# Design review: a nanobody against a bacterial ParE-like toxin domain-containing protein

Target sequence: MLELSTTATFDRLFRKLSKPIQRKAAAKTDLFRENPFHPSLHSEKLHPKHHEVWSFRVDRAYRIVFKFLGPNHVEFRYIGHHHSIYDYDLFR

Starting nanobody: EVQLVESGGGLVQPGGSLRLSCAASGFTFSDYAMSWVRQAPGKGLEWIGRISKDGSTKYNPSLESLVTISRDNSKNTLYLQMNSLRAEDTATYYCARSLTNTDTDSVLIGYWGQGTTVTVSS

Predicted starting complex, target first:
Amino acid sequence: MLELSTTATFDRLFRKLSKPIQRKAAAKTDLFRENPFHPSLHSEKLHPKHHEVWSFRVDRAYRIVFKFLGPNHVEFRYIGHHHSIYDYDLFR
Amino acid sequence: EVQLVESGGGLVQPGGSLRLSCAASGFTFSDYAMSWVRQAPGKGLEWIGRISKDGSTKYNPSLESLVTISRDNSKNTLYLQMNSLRAEDTATYYCARSLTNTDTDSVLIGYWGQGTTVTVSS
């Protein structure tokens, strides 16, 4: 099972979401922990040439952006509407 | 399916004590920090405290002297002991699971139960 950690940015953004979205994120996070590439997550690399930064779908609108920190460790870096995931510096 | 089911609510007299329970299922209970939150009628959510995977606790400073959170990993059960109850403690009390499996002081809540209602009245 993956070990999951979060950044301060992720925490702040997650707390601002509605409870229904937070619950969807929790359900998808549980699935992600078992298999980060489960088909329903639609995991995709955001910038493959420069950094290993990925996203997966919470639902049609919301995404979690993550980075592998090791073979069994993932850091959630951002959560937000899919239109906004490119407005933040996700490579730091 | 993650389920959190609170029980033990009811009517209690001022000055009394009450112990709430939360039965957890659908996940590895011992891997997650757990929290209690409450909502008084017409008010926002108020965090009560959390208990980490290893049993360490952190409380809302305004409630610290009145509450104790404990867990029994062998029974997949979270507890809230409340003492010296006052009318202002009337609320729906919710059991909550953290979003992640990492034992941190950060409180990100991914799941809530349906709640159990506590009414403090003479």

The site on this ParE-like protein combines a helical face, including F10, F14, A26 and the charged D11, R15, D30 and R33, with a strand around L4. The starting nanobody reaches both mainly through CDR3. Residues are numbered sequentially along each chain, not by an antibody scheme. All structures and binding effects here are computed, and none has been measured. Each trial is compared with the parent sequence, meaning the best design up to that point.

## Trial 1: L99G+N101D

Predicted affinity falls with L99G+N101D. In the parent's CDR3, L99 rests against target F10, F14 and A26, while N101 hydrogen-bonds to the backbone of target L2 and L4. The variant cannot be placed reliably. Glycine removes a hydrophobic side chain and aspartate a hydrogen-bond donor, so either could be responsible.

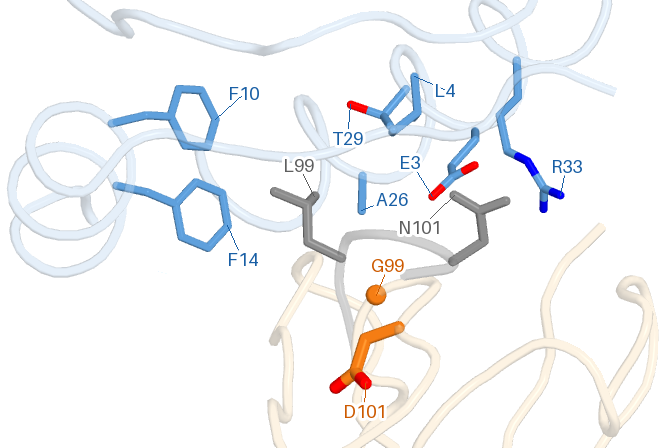
L99G+N101D laid onto the parent's pose near target L4, F10 and F14, with old side chains gray, new ones orange and target residues blue. The close-ups each come from a single predicted structure, whose polar contacts are dashed; the text counts only contacts that most of the models share.

## Trial 2: G110F

G110F is predicted to bind more weakly. This CDR3 glycine only grazes target Q22, R23 and A26, and the variant's binding geometry is uncertain. A phenyl ring may not fit beside the helix, or the loop may need glycine's backbone freedom.

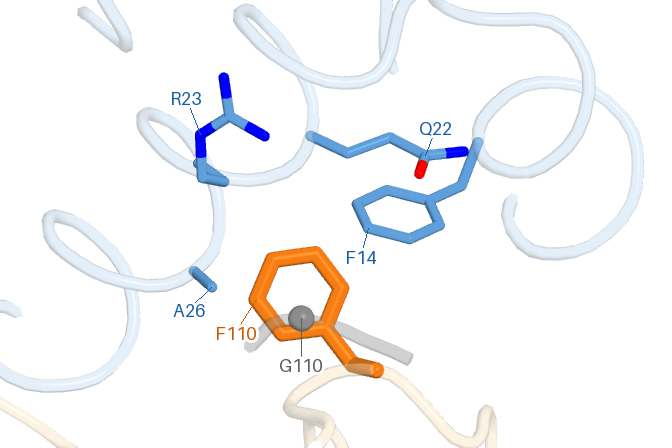
G110F with target F14, Q22, R23 and A26.

## Trial 3: L99H+L108I

L99H+L108I gives a predicted loss. Both parent leucines lie against target F10 and F14, and L108 also reaches target D11 and R15. Polar histidine plausibly suits that aromatic patch less well, but without a dependable structure or separate mutations, this trial cannot assign the cause.

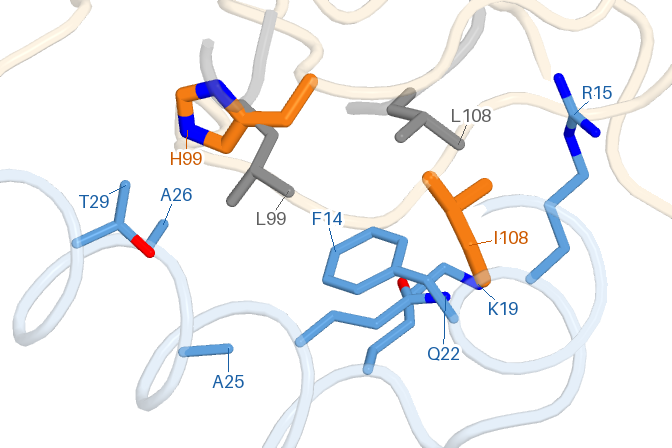
L99H+L108I overlaid on the parent's pose, with target F14, R15 and A26.

## Trial 4: T102V+L108G

By the model, T102V+L108G is less likely to bind. Binder T102 hydrogen-bonds to the backbone of target L4, and valine lacks its hydroxyl. Glycine at 108 removes the side chain covering target F10 and F14. Either loss could matter, though the new contacts are unresolved.

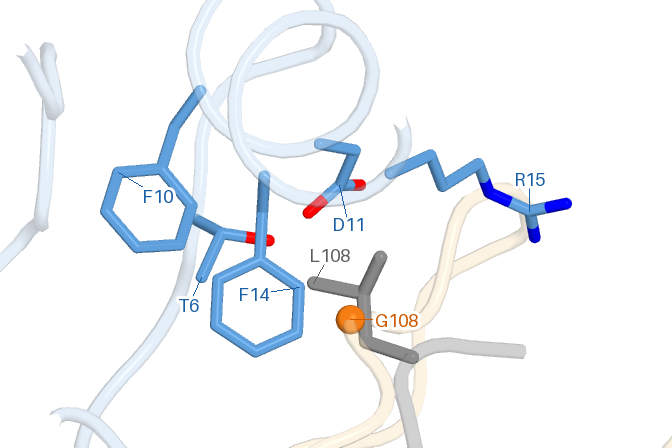
L108G with target F10, D11, F14 and R15.

## Trial 5: R97H+N101Y

R97H+N101Y lowers predicted affinity. At the base of CDR3, R97 forms a salt bridge with target D30, which a shorter, mostly neutral histidine is unlikely to preserve. Tyrosine probably cannot reproduce binder N101's bonds to the target backbone either. No trustworthy pose emerges to distinguish these explanations.

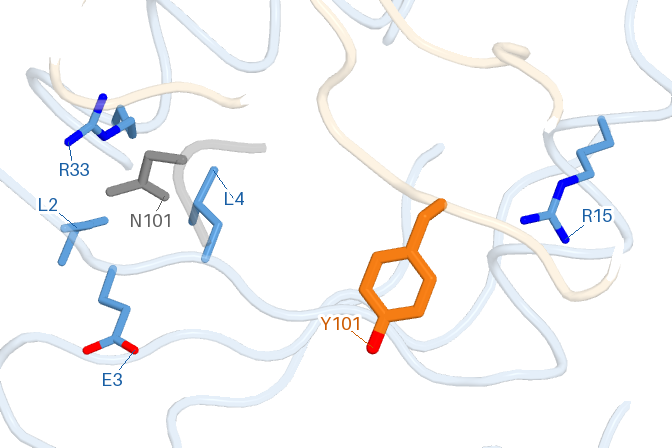
N101Y superimposed on the parent's pose, with target L2, E3, L4 and R33.

## Trial 6: L108I

L108I alone leaves predicted affinity about the same and is not kept. Isoleucine retains the packing on target D11, F14 and R15 but no longer reaches F10. The position thus tolerates a similar aliphatic side chain, which points to L99H as the likelier cause of the loss in trial 3.

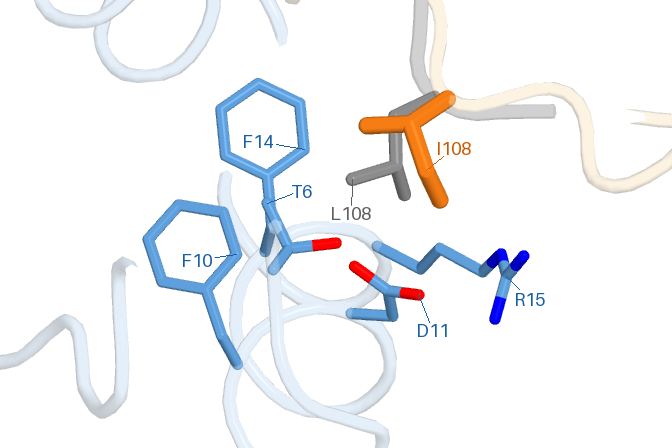
L108I with target F10, D11, F14 and R15.

## Trial 7: G110Y

G110Y brings a predicted loss. The parent's glycine skims target Q22, R23 and A26, whereas the tyrosine variant finds no convincing placement. Phenylalanine behaved alike, suggesting a problem of bulk or backbone shape that a hydroxyl does not solve.

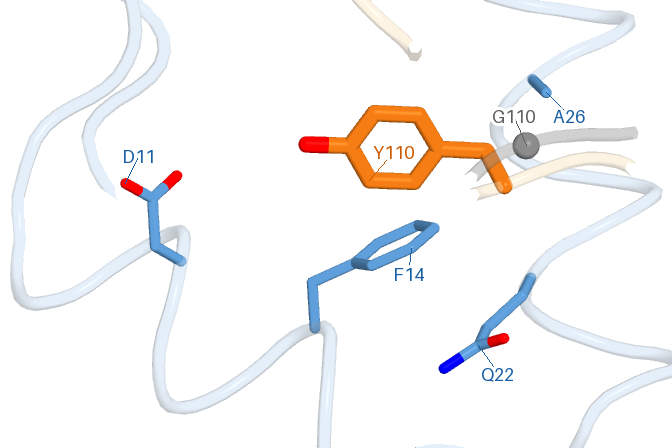
G110Y with target F14, Q22 and A26.

## Trial 8: V107E+Y111V

With V107E+Y111V, predicted affinity holds roughly level, and the parent sequence stays. Binder Y111 packs against target R23 and A26 and hydrogen-bonds to D30 and the A27 backbone; valine hardly reaches that helix. Meanwhile, E107 turns a glancing contact with target R15 into packing, a salt bridge and a backbone hydrogen bond. Elsewhere, binder V2 gains a backbone bond to target R23, and binder S106 loses its bond to target D11. The gains and losses may cancel.

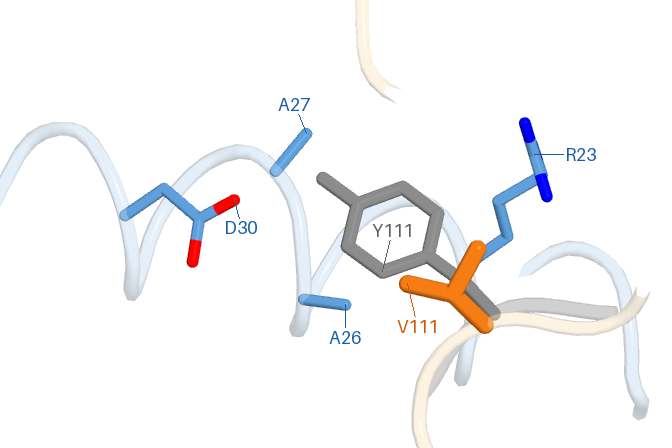
Y111V with target R23, A26, A27 and D30.

## Trial 9: L99P+N101V

Weaker binding is predicted for L99P+N101V. Proline restricts the backbone and offers less reach than leucine toward target F10, F14 and A26. Valine has no amide to bond with the backbone of target L2 and L4. Both explanations are inferences, since the variant's pose is uncertain.

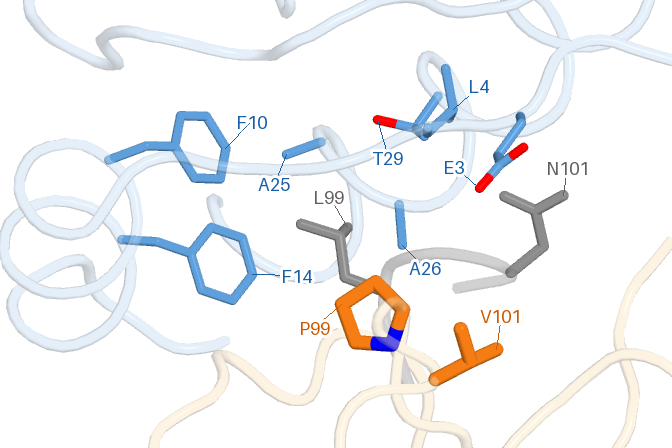
L99P+N101V laid onto the parent's pose, with target L4, F10, F14 and A26.

## Trial 10: T100V

Predicted affinity rises with T100V, and this variant becomes the parent sequence. Threonine at this CDR3 position packs against target L4, while valine also engages T6 and F76. Exchanging a hydroxyl for a methyl preserves the branched shape and probably suits these largely nonpolar strand surroundings better. Binder N101 also gains a hydrogen bond to target E3, while binder S106 loses its bond to target D11.

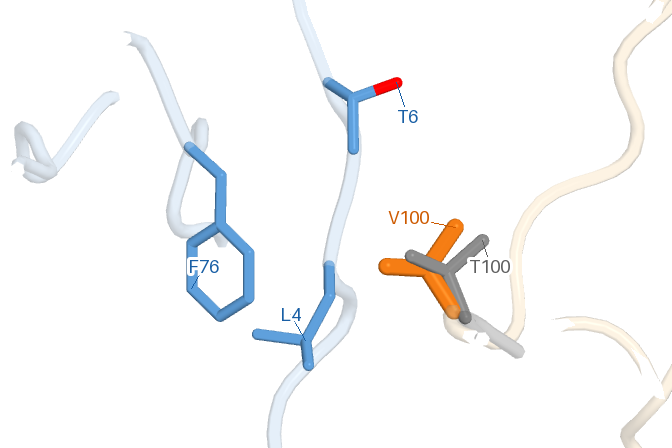
T100V with target L4, T6 and F76.

## Trial 11: L99E

L99E causes a large predicted loss. It puts a carboxylate where leucine meets target F10, F14 and A26, and no credible complex results. Burying a charge on that patch is probably costly. As a lone mutation, it supports the need for hydrophobic packing that the paired changes at 99 suggested.

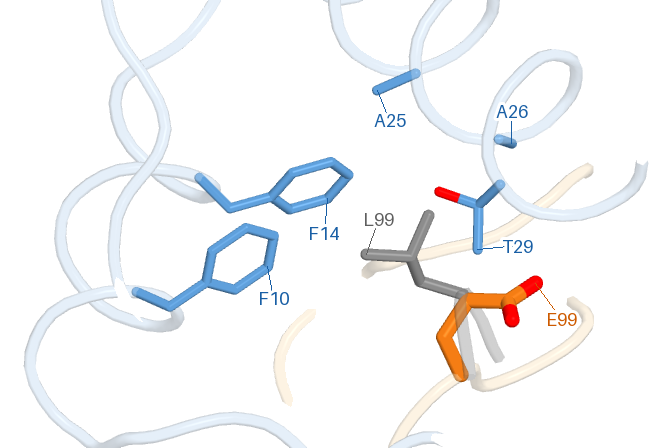
L99E overlaid on the parent's pose, with target F10, F14 and A26.

## Trial 12: T102S+V107G

T102S+V107G is predicted to bind more tightly, and both mutations are carried forward. S102 keeps threonine's bond to the target L4 backbone and its packing on S5, while trading packing on L4 for a backbone-to-backbone hydrogen bond. Binder V107 had no lasting contact, and glycine only brushes target R15. The backbone of binder S106 now bonds to target R15, and binder Y111 bonds to the target A26 backbone. Smaller side chains may let the loop settle better, but neither mutation can be credited alone.

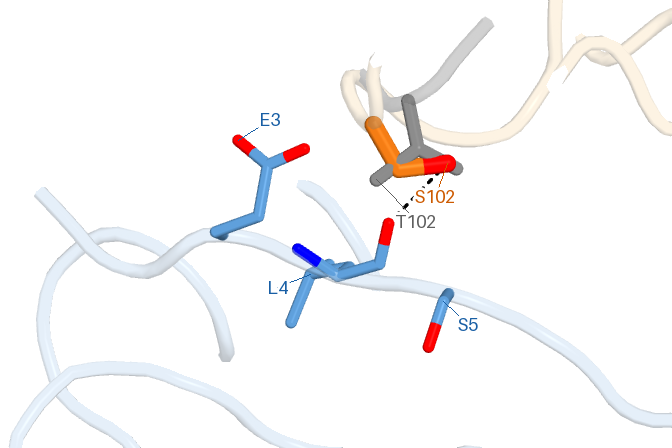
T102S with target E3, L4 and S5.

## Trial 13: Y32T+L108W

Predicted affinity falls sharply with Y32T+L108W. In CDR1, Y32 hydrogen-bonds to target R33, probably beyond threonine's reach. Tryptophan may overfill the space that binder L108 occupies against target F10, D11, F14 and R15. The variant has no well-defined pose, and the two effects cannot be separated.

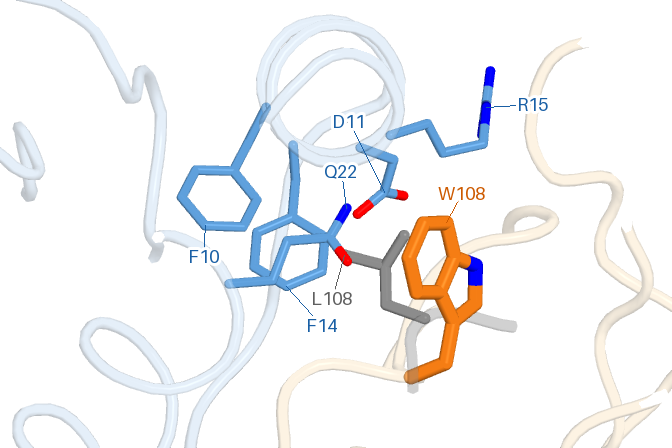
L108W with target F10, D11, F14 and R15.

## Trial 14: S106N

S106N makes little difference to predicted affinity and is not adopted. Asparagine keeps this CDR3 position's backbone bond to target R15 and adds a hydrogen bond to target D11. That bond may only repay the cost of displacing water from the polar groups.

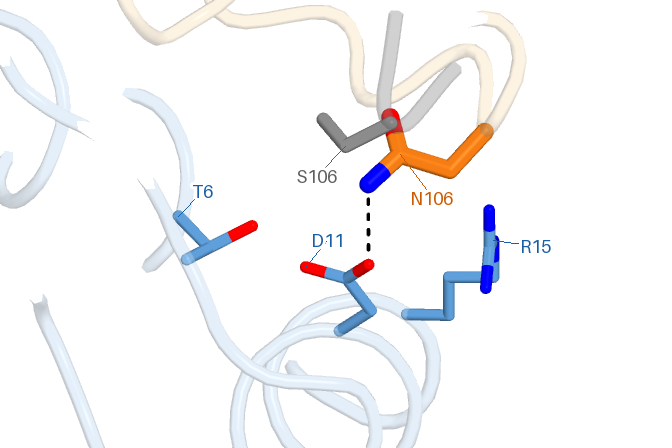
S106N with target T6, D11 and R15.

## Trial 15: T104S+G107P

T104S+G107P yields a predicted gain and becomes the parent sequence. Binder T104 and G107 lightly touch target S5 and R15, respectively, and neither replacement makes a persistent contact. The contacts therefore do not explain the result. Proline might stiffen CDR3 in a useful shape, but its effect is not isolated from serine's.

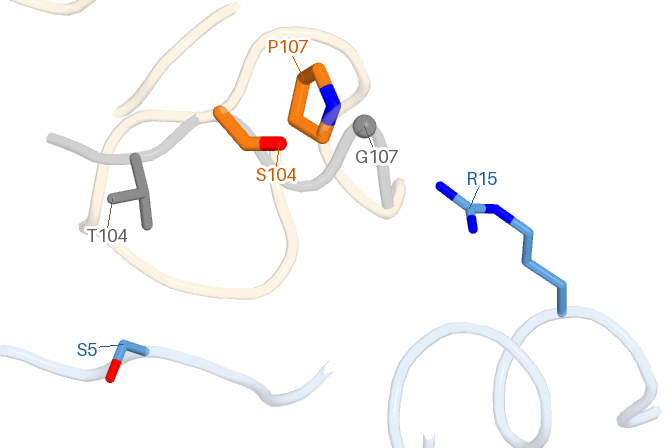
T104S+G107P with target S5 and R15.

## Trial 16: R97N+S106T

R97N+S106T is much less likely to bind, by the model. Asparagine lacks the charge and length behind binder R97's salt bridge to target D30. Binder S106 contacts target R15 through its backbone and tolerated asparagine, so R97N is the stronger suspect. However, the variant cannot be positioned with confidence, and threonine's branching could also disturb the loop.

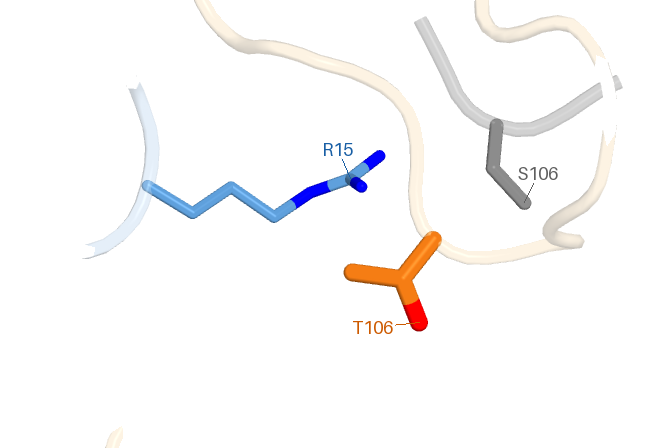
S106T superimposed on the parent's pose, with target R15.

## Trial 17: S102T+Y111V

A large predicted loss follows S102T+Y111V. Threonine preserves serine's contacts with target L4 and S5. Valine gives up tyrosine's packing on target A26 and D30, along with its hydrogen bonds to D30 and the A26 and A27 backbone. This implicates Y111V, although S102T also reverses part of trial 12. In trial 8, Y111V came with no net loss, perhaps because E107 compensated or because the parent sequence differed.

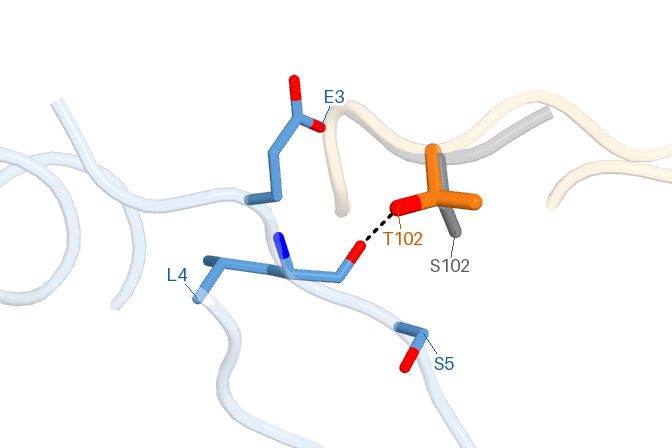
S102T with target E3, L4 and S5.

## Trial 18: N101I+S102Y

N101I+S102Y is predicted to bind far more weakly. I101 still touches target R33 but loses asparagine's bonds to E3 and the L2 and L4 backbone. Y102 bonds to target T6 in place of serine's contacts with L4 and S5. Salt bridges from binder D31 to target R33 and binder K53 to target E3 also disappear. New packing of binder L99 on target T29 and binder Y111 on target R23 apparently cannot offset the disrupted polar network.

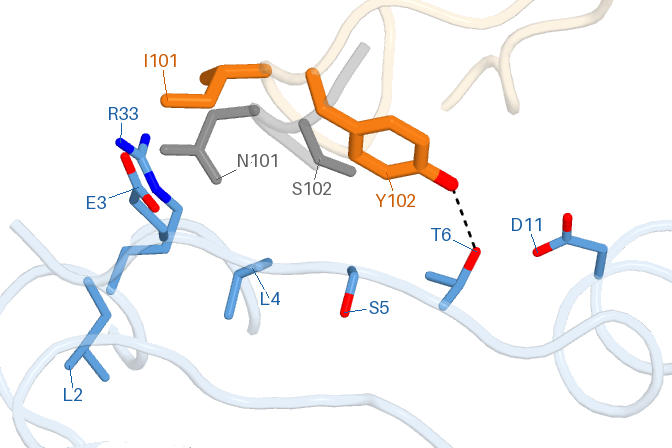
N101I+S102Y with target L2, E3, L4, S5, T6 and R33.

## The resulting design

The best design comes from trial 15 and carries T100V+T102S+T104S+V107P relative to the start. Its predicted affinity is far higher than the starting nanobody's, and its interface is modelled with confidence.

Final nanobody: EVQLVESGGGLVQPGGSLRLSCAASGFTFSDYAMSWVRQAPGKGLEWIGRISKDGSTKYNPSLESLVTISRDNSKNTLYLQMNSLRAEDTATYYCARSLVNSDSDSPLIGYWGQGTTVTVSS

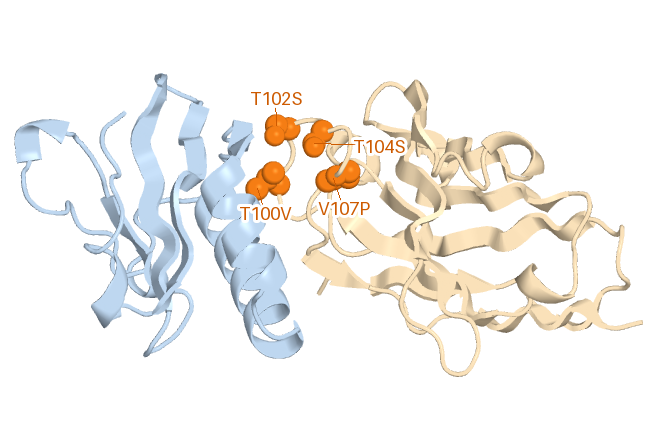
The whole final complex, with the target pale blue, the binder pale orange and side chains that differ from the start as orange spheres.

## What this target wants from a binder

The predictions favor medium-sized aliphatic side chains at the center of the interface: binder L99 and L108 over target F10 and F14, and binder V100 against target L4, T6 and F76. T100V is the only mutation shown to give a predicted gain by itself, and isoleucine is tolerated at 108.

Around that center, they favor specific polar partners. Binder N101 and S102 supply an amide and a small hydroxyl-bearing residue along the target strand, while binder R97 and Y111 bring a long cation and a phenol to target D30. Binder D31 and Y32 meet target R33, and binder K53 pairs with target E3. Support for these roles comes from modelled contacts and, in some cases, paired mutations, so their individual weights are uncertain. Binder positions 104, 106 and 107 allow more variation, with S104 and P107 favored together despite making no steady contact.

The predictions argue against negative charge at binder 99 and aromatic rings in place of G110. With less certainty, they also disfavor glycine, proline or histidine at 99, glycine or tryptophan at 108, and replacing R97, N101 or Y111 without compensating for their contacts.